The target was a DUF7344 domain-containing protein from Halopelagius, possibly a single domain of it: MSNSIPHSQLDSLAETDDVSRNDLFEALTESRRRTVLATIATAGTPIELRSLARAVAREETDVTDADVPEEAFERVSVSLYHTHLPKLANLGLIEFDARERVVESAADGVDSLCL

The starting binder was a nanobody of 121 residues: QVQLVESGGGLVQAGGSLRLSCTASGYIDSIFSMAWYRQAPGKERELVAAISGRGVTDYADSVKGRFTISRDNTKNTVSLQMDSLKPEDTAVYYCNAVVFVVGSDPLDEFWGQGTQVTVSS

Computed backbone of the complex, before any changes:
């Protein structure tokens, strides 16, 4: 995917209140967060942490879900739980229920992102 | 229910080392992860390092190569070896445990009270 994000996509997300354009740029520079949002856009919410972790691990290892190495899946799971999902939630892009390990919802405009 | 007891903080000169330790006690069915977070004055709490129940690790970029998280599976103890300390590492360090108390769902999250790490120039 390209190194840049179209201006119109940033404007659409910024309309969700309290999310600055600079914060969106920072959040989306990380490939794992981009893959998470793309997966949500395709699969919808609610979506489980394990599904997001499998998608990220598959993208990083370029394999099918059945072949995702266990270590890659687990490393991504820990990283999403502690770092990336909380970051996206703090920006108002998703609602993450850490106890149930589920992304319950995503902000309007996430489903129109071209990542 | 679950209690986390931290130790190992203190004052150290830049370039020095410290080792933090944290033991989880109480009823734990299994561990999803244990982790260390830190909070410097005026800043939000941030992840330093995490380790899964199977020993897979994840680190903040700012500490990679300098800090090492490890677990003792027999004691539910997590340690953070902190080498090449910098003044920027000065913070209160918190132990975190994310566990299954009853079966596989839901997760419960527990925090220690924090231990001060101060790195002087």
């Amino acid at each position: 995917m390209s190194n840049s994000i179209p201006h119109s996509q940033l404007d659409s997300l910024a309309e969700t209140d309290d999310v600055s354009r600079n914060d969106l740029f920072e959040a989306l520079t990380e490939s794992r967060r981009r893959t998470v949002l793309a997966t949500i856009a395709t699969a919808g919410t609610p979506i489980e942490l394990r599904s997001l972790a499998r998608a990220v691990a598959r993208e990083e290892t370029d394999v099918t879900d059945a072949d995702v190495p266990e270590e890659a899946f687990e490393r991504v799971s820990v990283s999403l739980y502690h770092t990336h999902l909380p970051k996206l939630a703090n920006l108002g892009l998703i609602e993450f229920d850490a106890r149930e390990r589920v992304v319950e919802s995503a902000a309007d405009g996430v489903d129109s992102l071209c990542l | 229910q679950v209690q986390l007891v931290e130790s190992g903080g203190g004052l150290v000169q830049a370039g020095g080392s410290l080792r933090l330790s944290c033991t989880a006690s109480g009823y734990i069915d299994s561990i999803f992860s244990m982790a260390w977070y830190r909070q410097a004055p005026g800043k939000e709490r941030e992840l330093v390092a995490a380790i899964s129940g199977r020993g897979v690790t994840d680190y903040a970029d700012s500490v990679k190569g300098r800090f090492t998280i490890s677990r003792d599976n027999t004691k539910n103890t997590v340690s953070l070896q902190m080498d090449s300390l910098k003044p920027e590492d000065t913070a209160v360090y918190y132990c975190n445990a994310v566990v299954f108390v009853v079966g596989s769902d839901p997760l419960d999250e527990f925090w220690g009270q924090g231990t001060q790490v101060t790195v002087s120039s």

The site had two parts: a helical stretch of the target presenting E74, R75, S79, Y81 and H82, and a loop and strand carrying R99, E100 and R101. The nanobody met the first mainly with CDR1, CDR2 and its framework, and the second with CDR3. Numbering is sequential along each chain and follows no antibody scheme. Every structure and binding effect here was computed, not measured.

## Candidate 1

With S52D/E109L, the modelled interaction got far weaker. In the parent, meaning the best design so far, S52 hydrogen-bonded to target E74, while E109 only grazed target Y81. The candidate had no reliable pose. An aspartate beside E74 would plausibly be repelled, although neither substitution was tested alone.

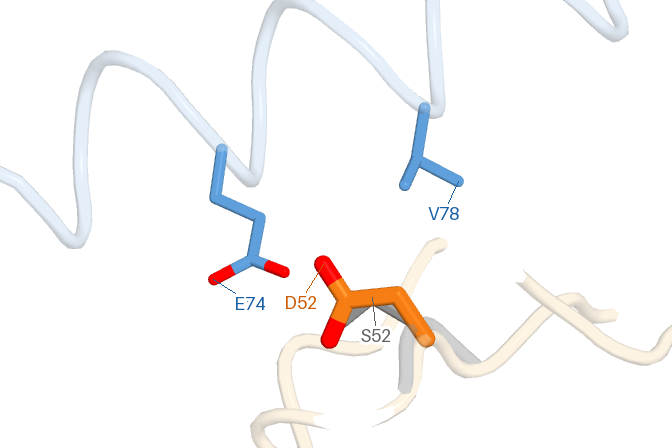
S52D laid onto the parent's pose near target E74 and V78, with the old side chain gray, the new one orange and target residues blue. In every panel, a dashed line is a polar contact in that particular model; the text goes by what most predictions agree on, which may be fewer bonds.

## Candidate 2

F32M/R54N was predicted to bind far worse. Binder F32 had rested against target Y81, and R54 had formed a salt bridge with target E70. An aromatic ring and a positive charge disappeared together, and the nanobody could no longer be placed with confidence.

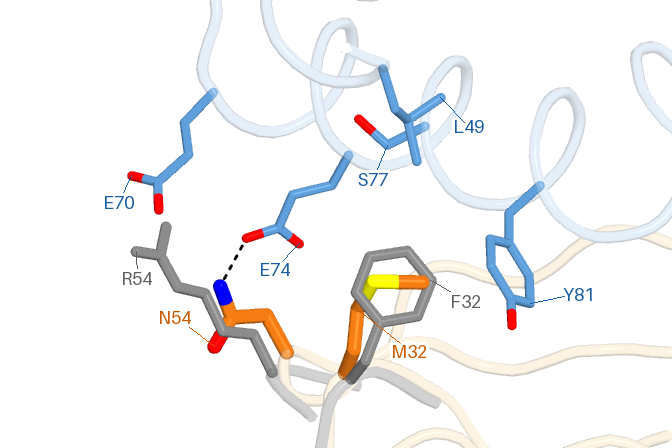
R54N and F32M with target L49, E70, E74, S77 and Y81.

## Candidate 3

T57P made the modelled interaction stronger and became the parent. The contacts did not explain why: T57 had a backbone hydrogen bond to target R75, which the proline scarcely reached. Proline restricts the backbone, so it may have steadied CDR2.

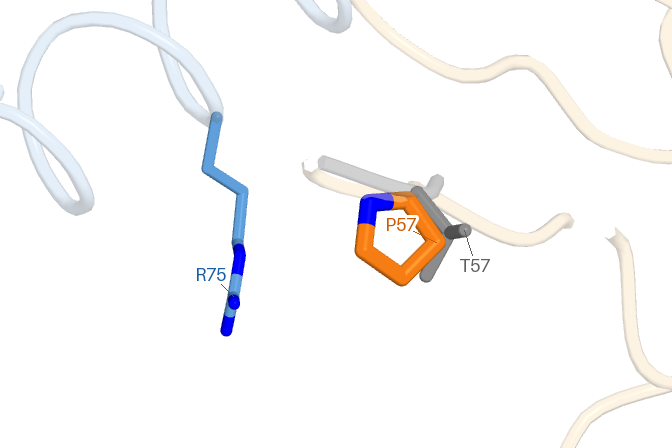
T57P beside target R75.

## Candidate 4

F32I, on its own, was predicted to bind far worse. No dependable pose remained. Isoleucine is hydrophobic too, but branched and shorter, which suggested that packing against target Y81 called for the broad, flat face of a ring.

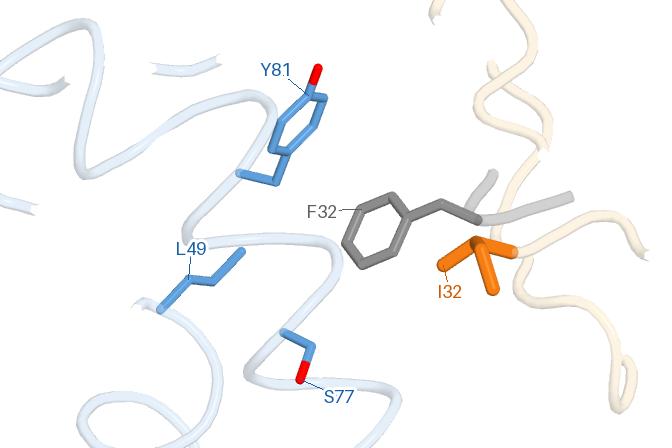
F32I with target L49, S77 and Y81.

## Candidate 5

Next came S33Q/D58H, and the modelled interaction weakened sharply. Binder S33 had hydrogen-bonded to target H82, and D58 had lain against target S79. The longer glutamine may have crowded H82, but with two substitutions and an uncertain pose, the cause stayed open.

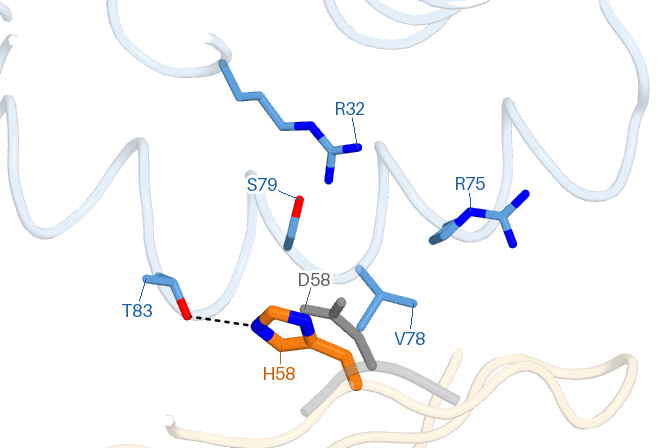
D58H among target R32, R75, V78, S79 and T83.

## Candidate 6

S33M/V56D was predicted to bind much worse, with no convincing pose. Methionine removed the serine hydroxyl beside target H82. Binder V56 had sat against target E71, E74 and R75, so aspartate there would bring negative charge close to two glutamates. Either could have done the damage.

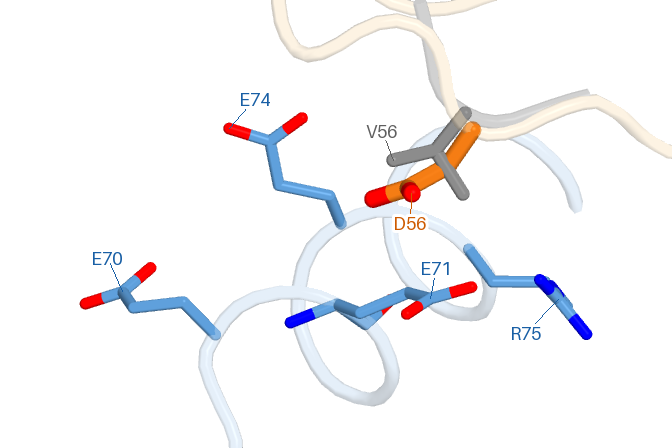
V56D laid onto the parent's pose near target E70, E71, E74 and R75.

## Candidate 7

For F32S/L107D, the modelled interaction got weaker. The pose shifted, and binder D107 formed salt bridges with target R50 and R101. However, both substituted positions stopped packing against target Y81, and the backbone pairing between position 107 and target R99 was lost. Binder S52 and R54 also let go of target E74. The new charge pairs apparently could not repay those losses.

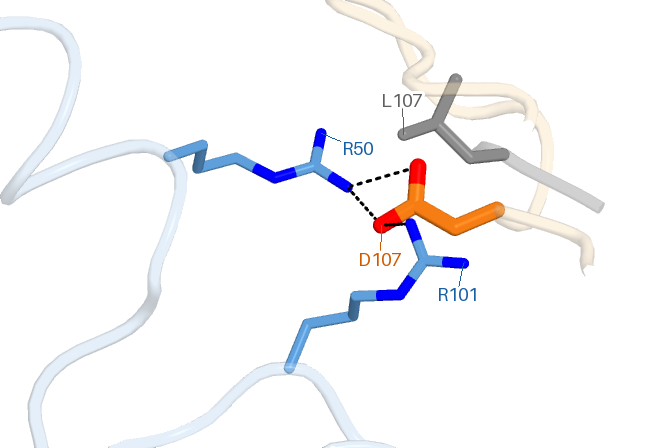
L107D with target R50 and R101, the old binder laid onto the new pose.

## Candidate 8

The pair S52I/E109Y was predicted to bind far worse, and its placement was uncertain. Isoleucine could not supply the serine's side-chain hydrogen bond to target E74, whereas binder E109 had little contact to lose. As in the first candidate, the serine was the likelier cause, but position 109 changed both times.

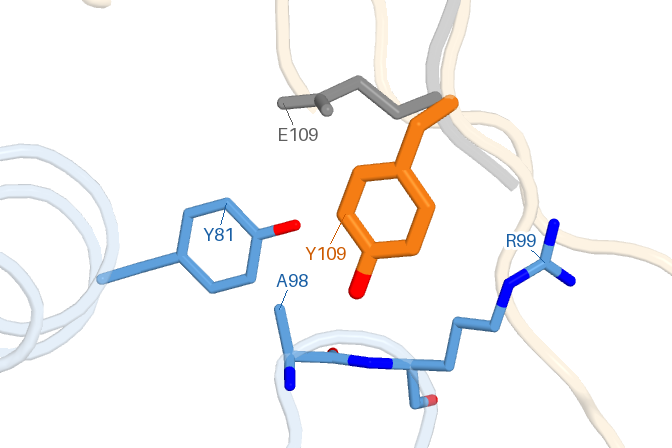
E109Y laid onto the parent's pose near target Y81, A98 and R99.

## Candidate 9

R54G/D58Y was predicted to bind better, and both substitutions joined P57 in the parent. Position 54 gave up salt bridges with target E70 and E74 and made a backbone hydrogen bond to E74. The tyrosine kept the contact with target S79 and also reached R75. Glycine's flexibility or the ring's larger surface could have helped. In this combination, the arginine's salt bridges were dispensable.

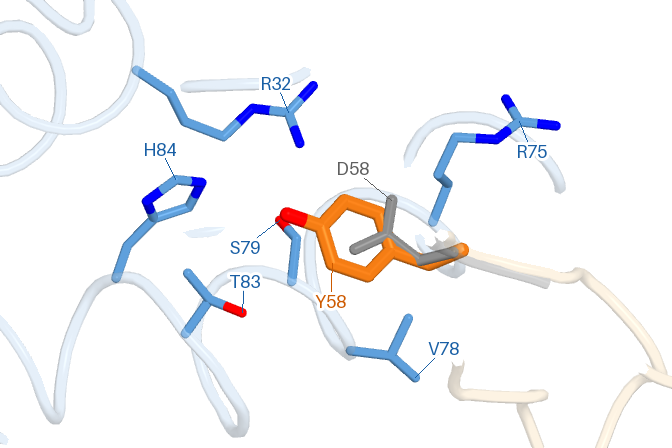
D58Y among target R32, R75, V78, S79, T83 and H84.

## Candidate 10

N96T left the modelled interaction about the same, and the parent stayed. Both side chains only brushed target H82, so there was probably little to gain or lose.

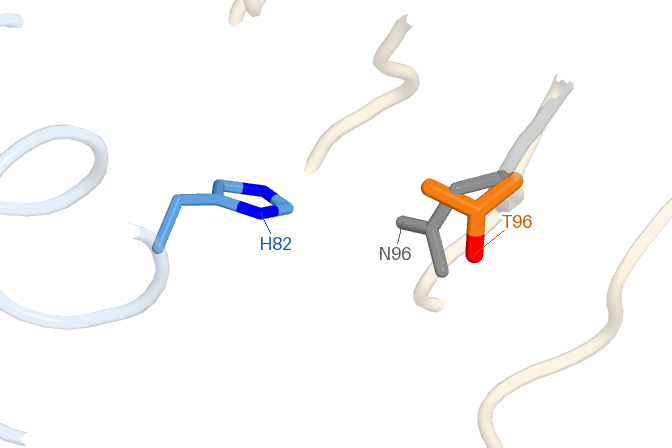
N96T near target H82.

## Candidate 11

With A50S/P106S, the nanobody was predicted to bind far worse. Binder A50 had packed against target H82, which the more polar serine hardly touched. S106 kept contact with target R99 and gained a hydrogen bond to E100. Nearby, though, binder D105 lost its salt bridge to R101, and L107 lost a backbone hydrogen bond to R99. Loosening at either part of the site could have been responsible.

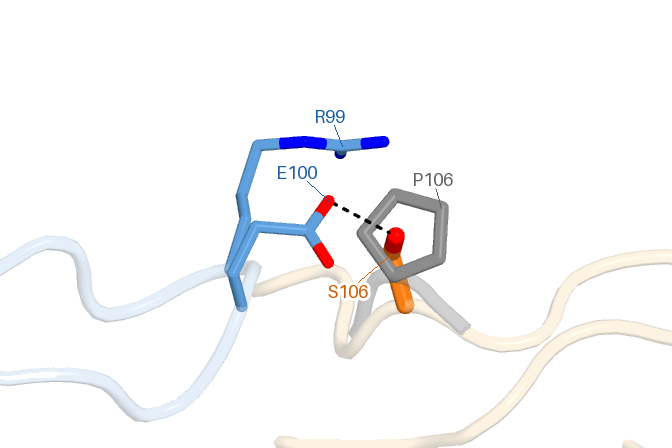
P106S beside target R99 and E100.

## Candidate 12

F100E/S104P made little difference to predicted binding and was not kept. Position 100 exchanged packing against target R101 for a salt bridge, while position 104 lost its backbone hydrogen bond to that arginine. Gain and loss may have cancelled.

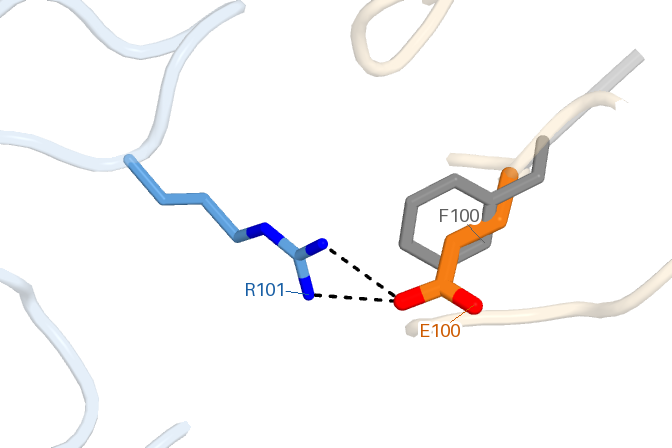
F100E beside target R101.

## Candidate 13

After G55S, the modelled interaction was essentially unchanged. Like glycine, the serine only skimmed target E74. A contact appeared elsewhere, between binder P106 and target E100, without evident benefit, and the parent was retained.

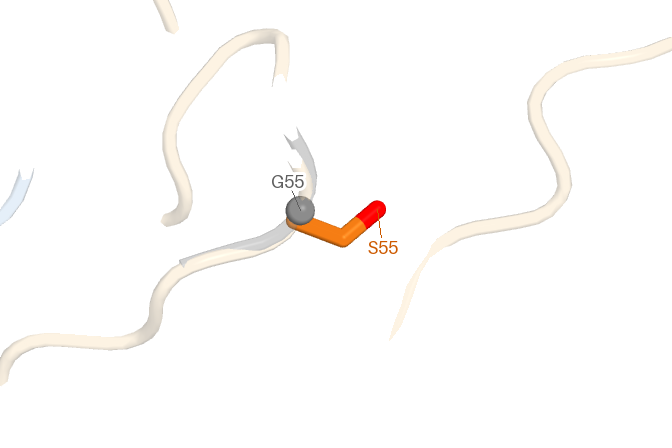
G55S, with no target residue close enough to be drawn.

## Candidate 14

V102P/P106L strengthened the modelled interaction and was carried forward. Leucine at 106 lay against both target R99 and E100, where proline had packed against R99 alone. Position 102 had no persistent contact before or after. Meanwhile, binder D105 traded its salt bridge to target R101 for a backbone hydrogen bond, and F32 lost contact with target L49. The leucine's wider reach was a plausible explanation, though P102 may also have shaped the loop.

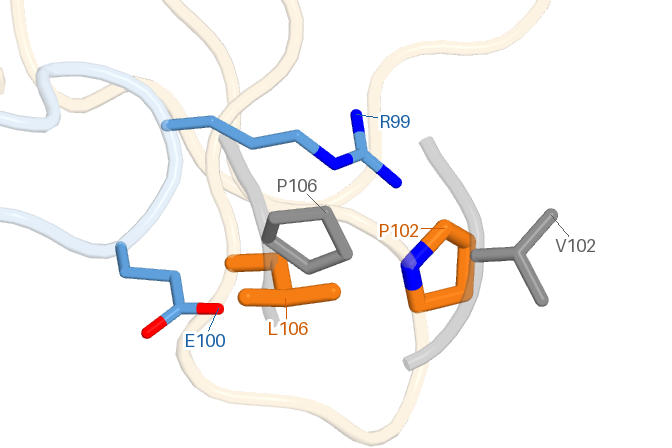
P106L and V102P with target R99 and E100.

## Candidate 15

F100M/D105N was predicted to bind about as well as the parent, which stayed. Methionine packed against target R101 as phenylalanine had, and asparagine preserved the backbone hydrogen bond to it. Neither the ring nor the charge seemed essential here.

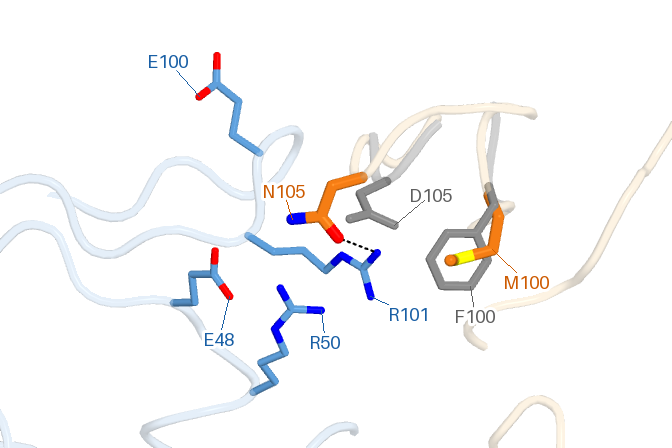
D105N and F100M with target E48, R50, E100 and R101.

## Candidate 16

With F32Y, the modelled interaction held roughly steady, and the substitution was not adopted. Tyrosine kept the packing against target Y81 and also reached R101, while binder S52 and G54 lost some contact with target E74. Of the replacements tried at 32, only this aromatic one came without a predicted loss.

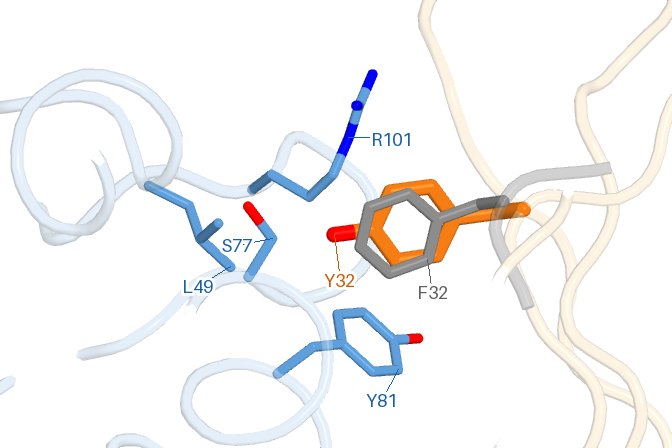
F32Y with target L49, S77, Y81 and R101.

## The final design

The best design was candidate 14, carrying R54G/T57P/D58Y/V102P/P106L. It was predicted to bind far better than the start, with a confidently modelled interface.

Its sequence was: QVQLVESGGGLVQAGGSLRLSCTASGYIDSIFSMAWYRQAPGKERELVAAISGGGVPYYADSVKGRFTISRDNTKNTVSLQMDSLKPEDTAVYYCNAVVFVPGSDLLDEFWGQGTQVTVSS

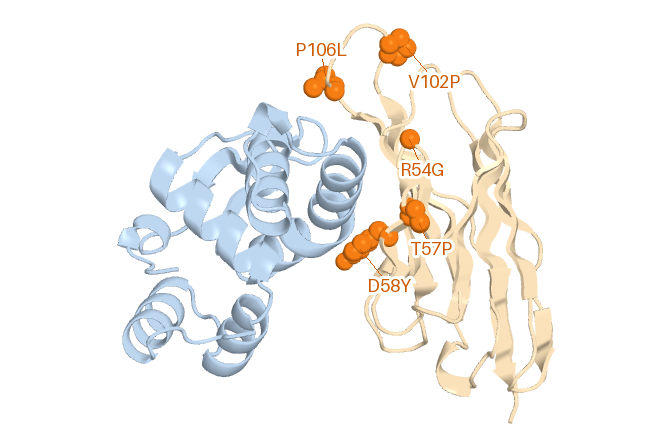
The whole final complex, with the target pale blue, the binder pale orange and side chains that differ from the start as orange spheres.

So what did this target want? At target Y81, the predictions favored an aromatic ring at binder position 32, alongside hydrophobic V98 and L107. Around target H82, they favored keeping the binder's small S33 and A50, beside the untested framework residues Y37 and L47. Near the target's acidic E71 and E74, they favored a hydrogen-bonding serine at 52 and a nonpolar valine at 56, with proline at 57 and the pair G54 and Y58.

Along target R99 to R101, the predictions favored packing and backbone hydrogen bonds, from binder L107 and from L106, which arrived with P102. Binder positions 55, 96, 100, 104 and 105 tolerated the substitutions tried.

The clearest thing to avoid was losing the ring at binder position 32. Paired substitutions also argued, less directly, against aspartate at 52, 56 or 107, bulk at 33 or 52, and the combination A50S/P106S. Extra salt bridges were no guarantee of better predicted binding when existing packing and backbone bonds were lost.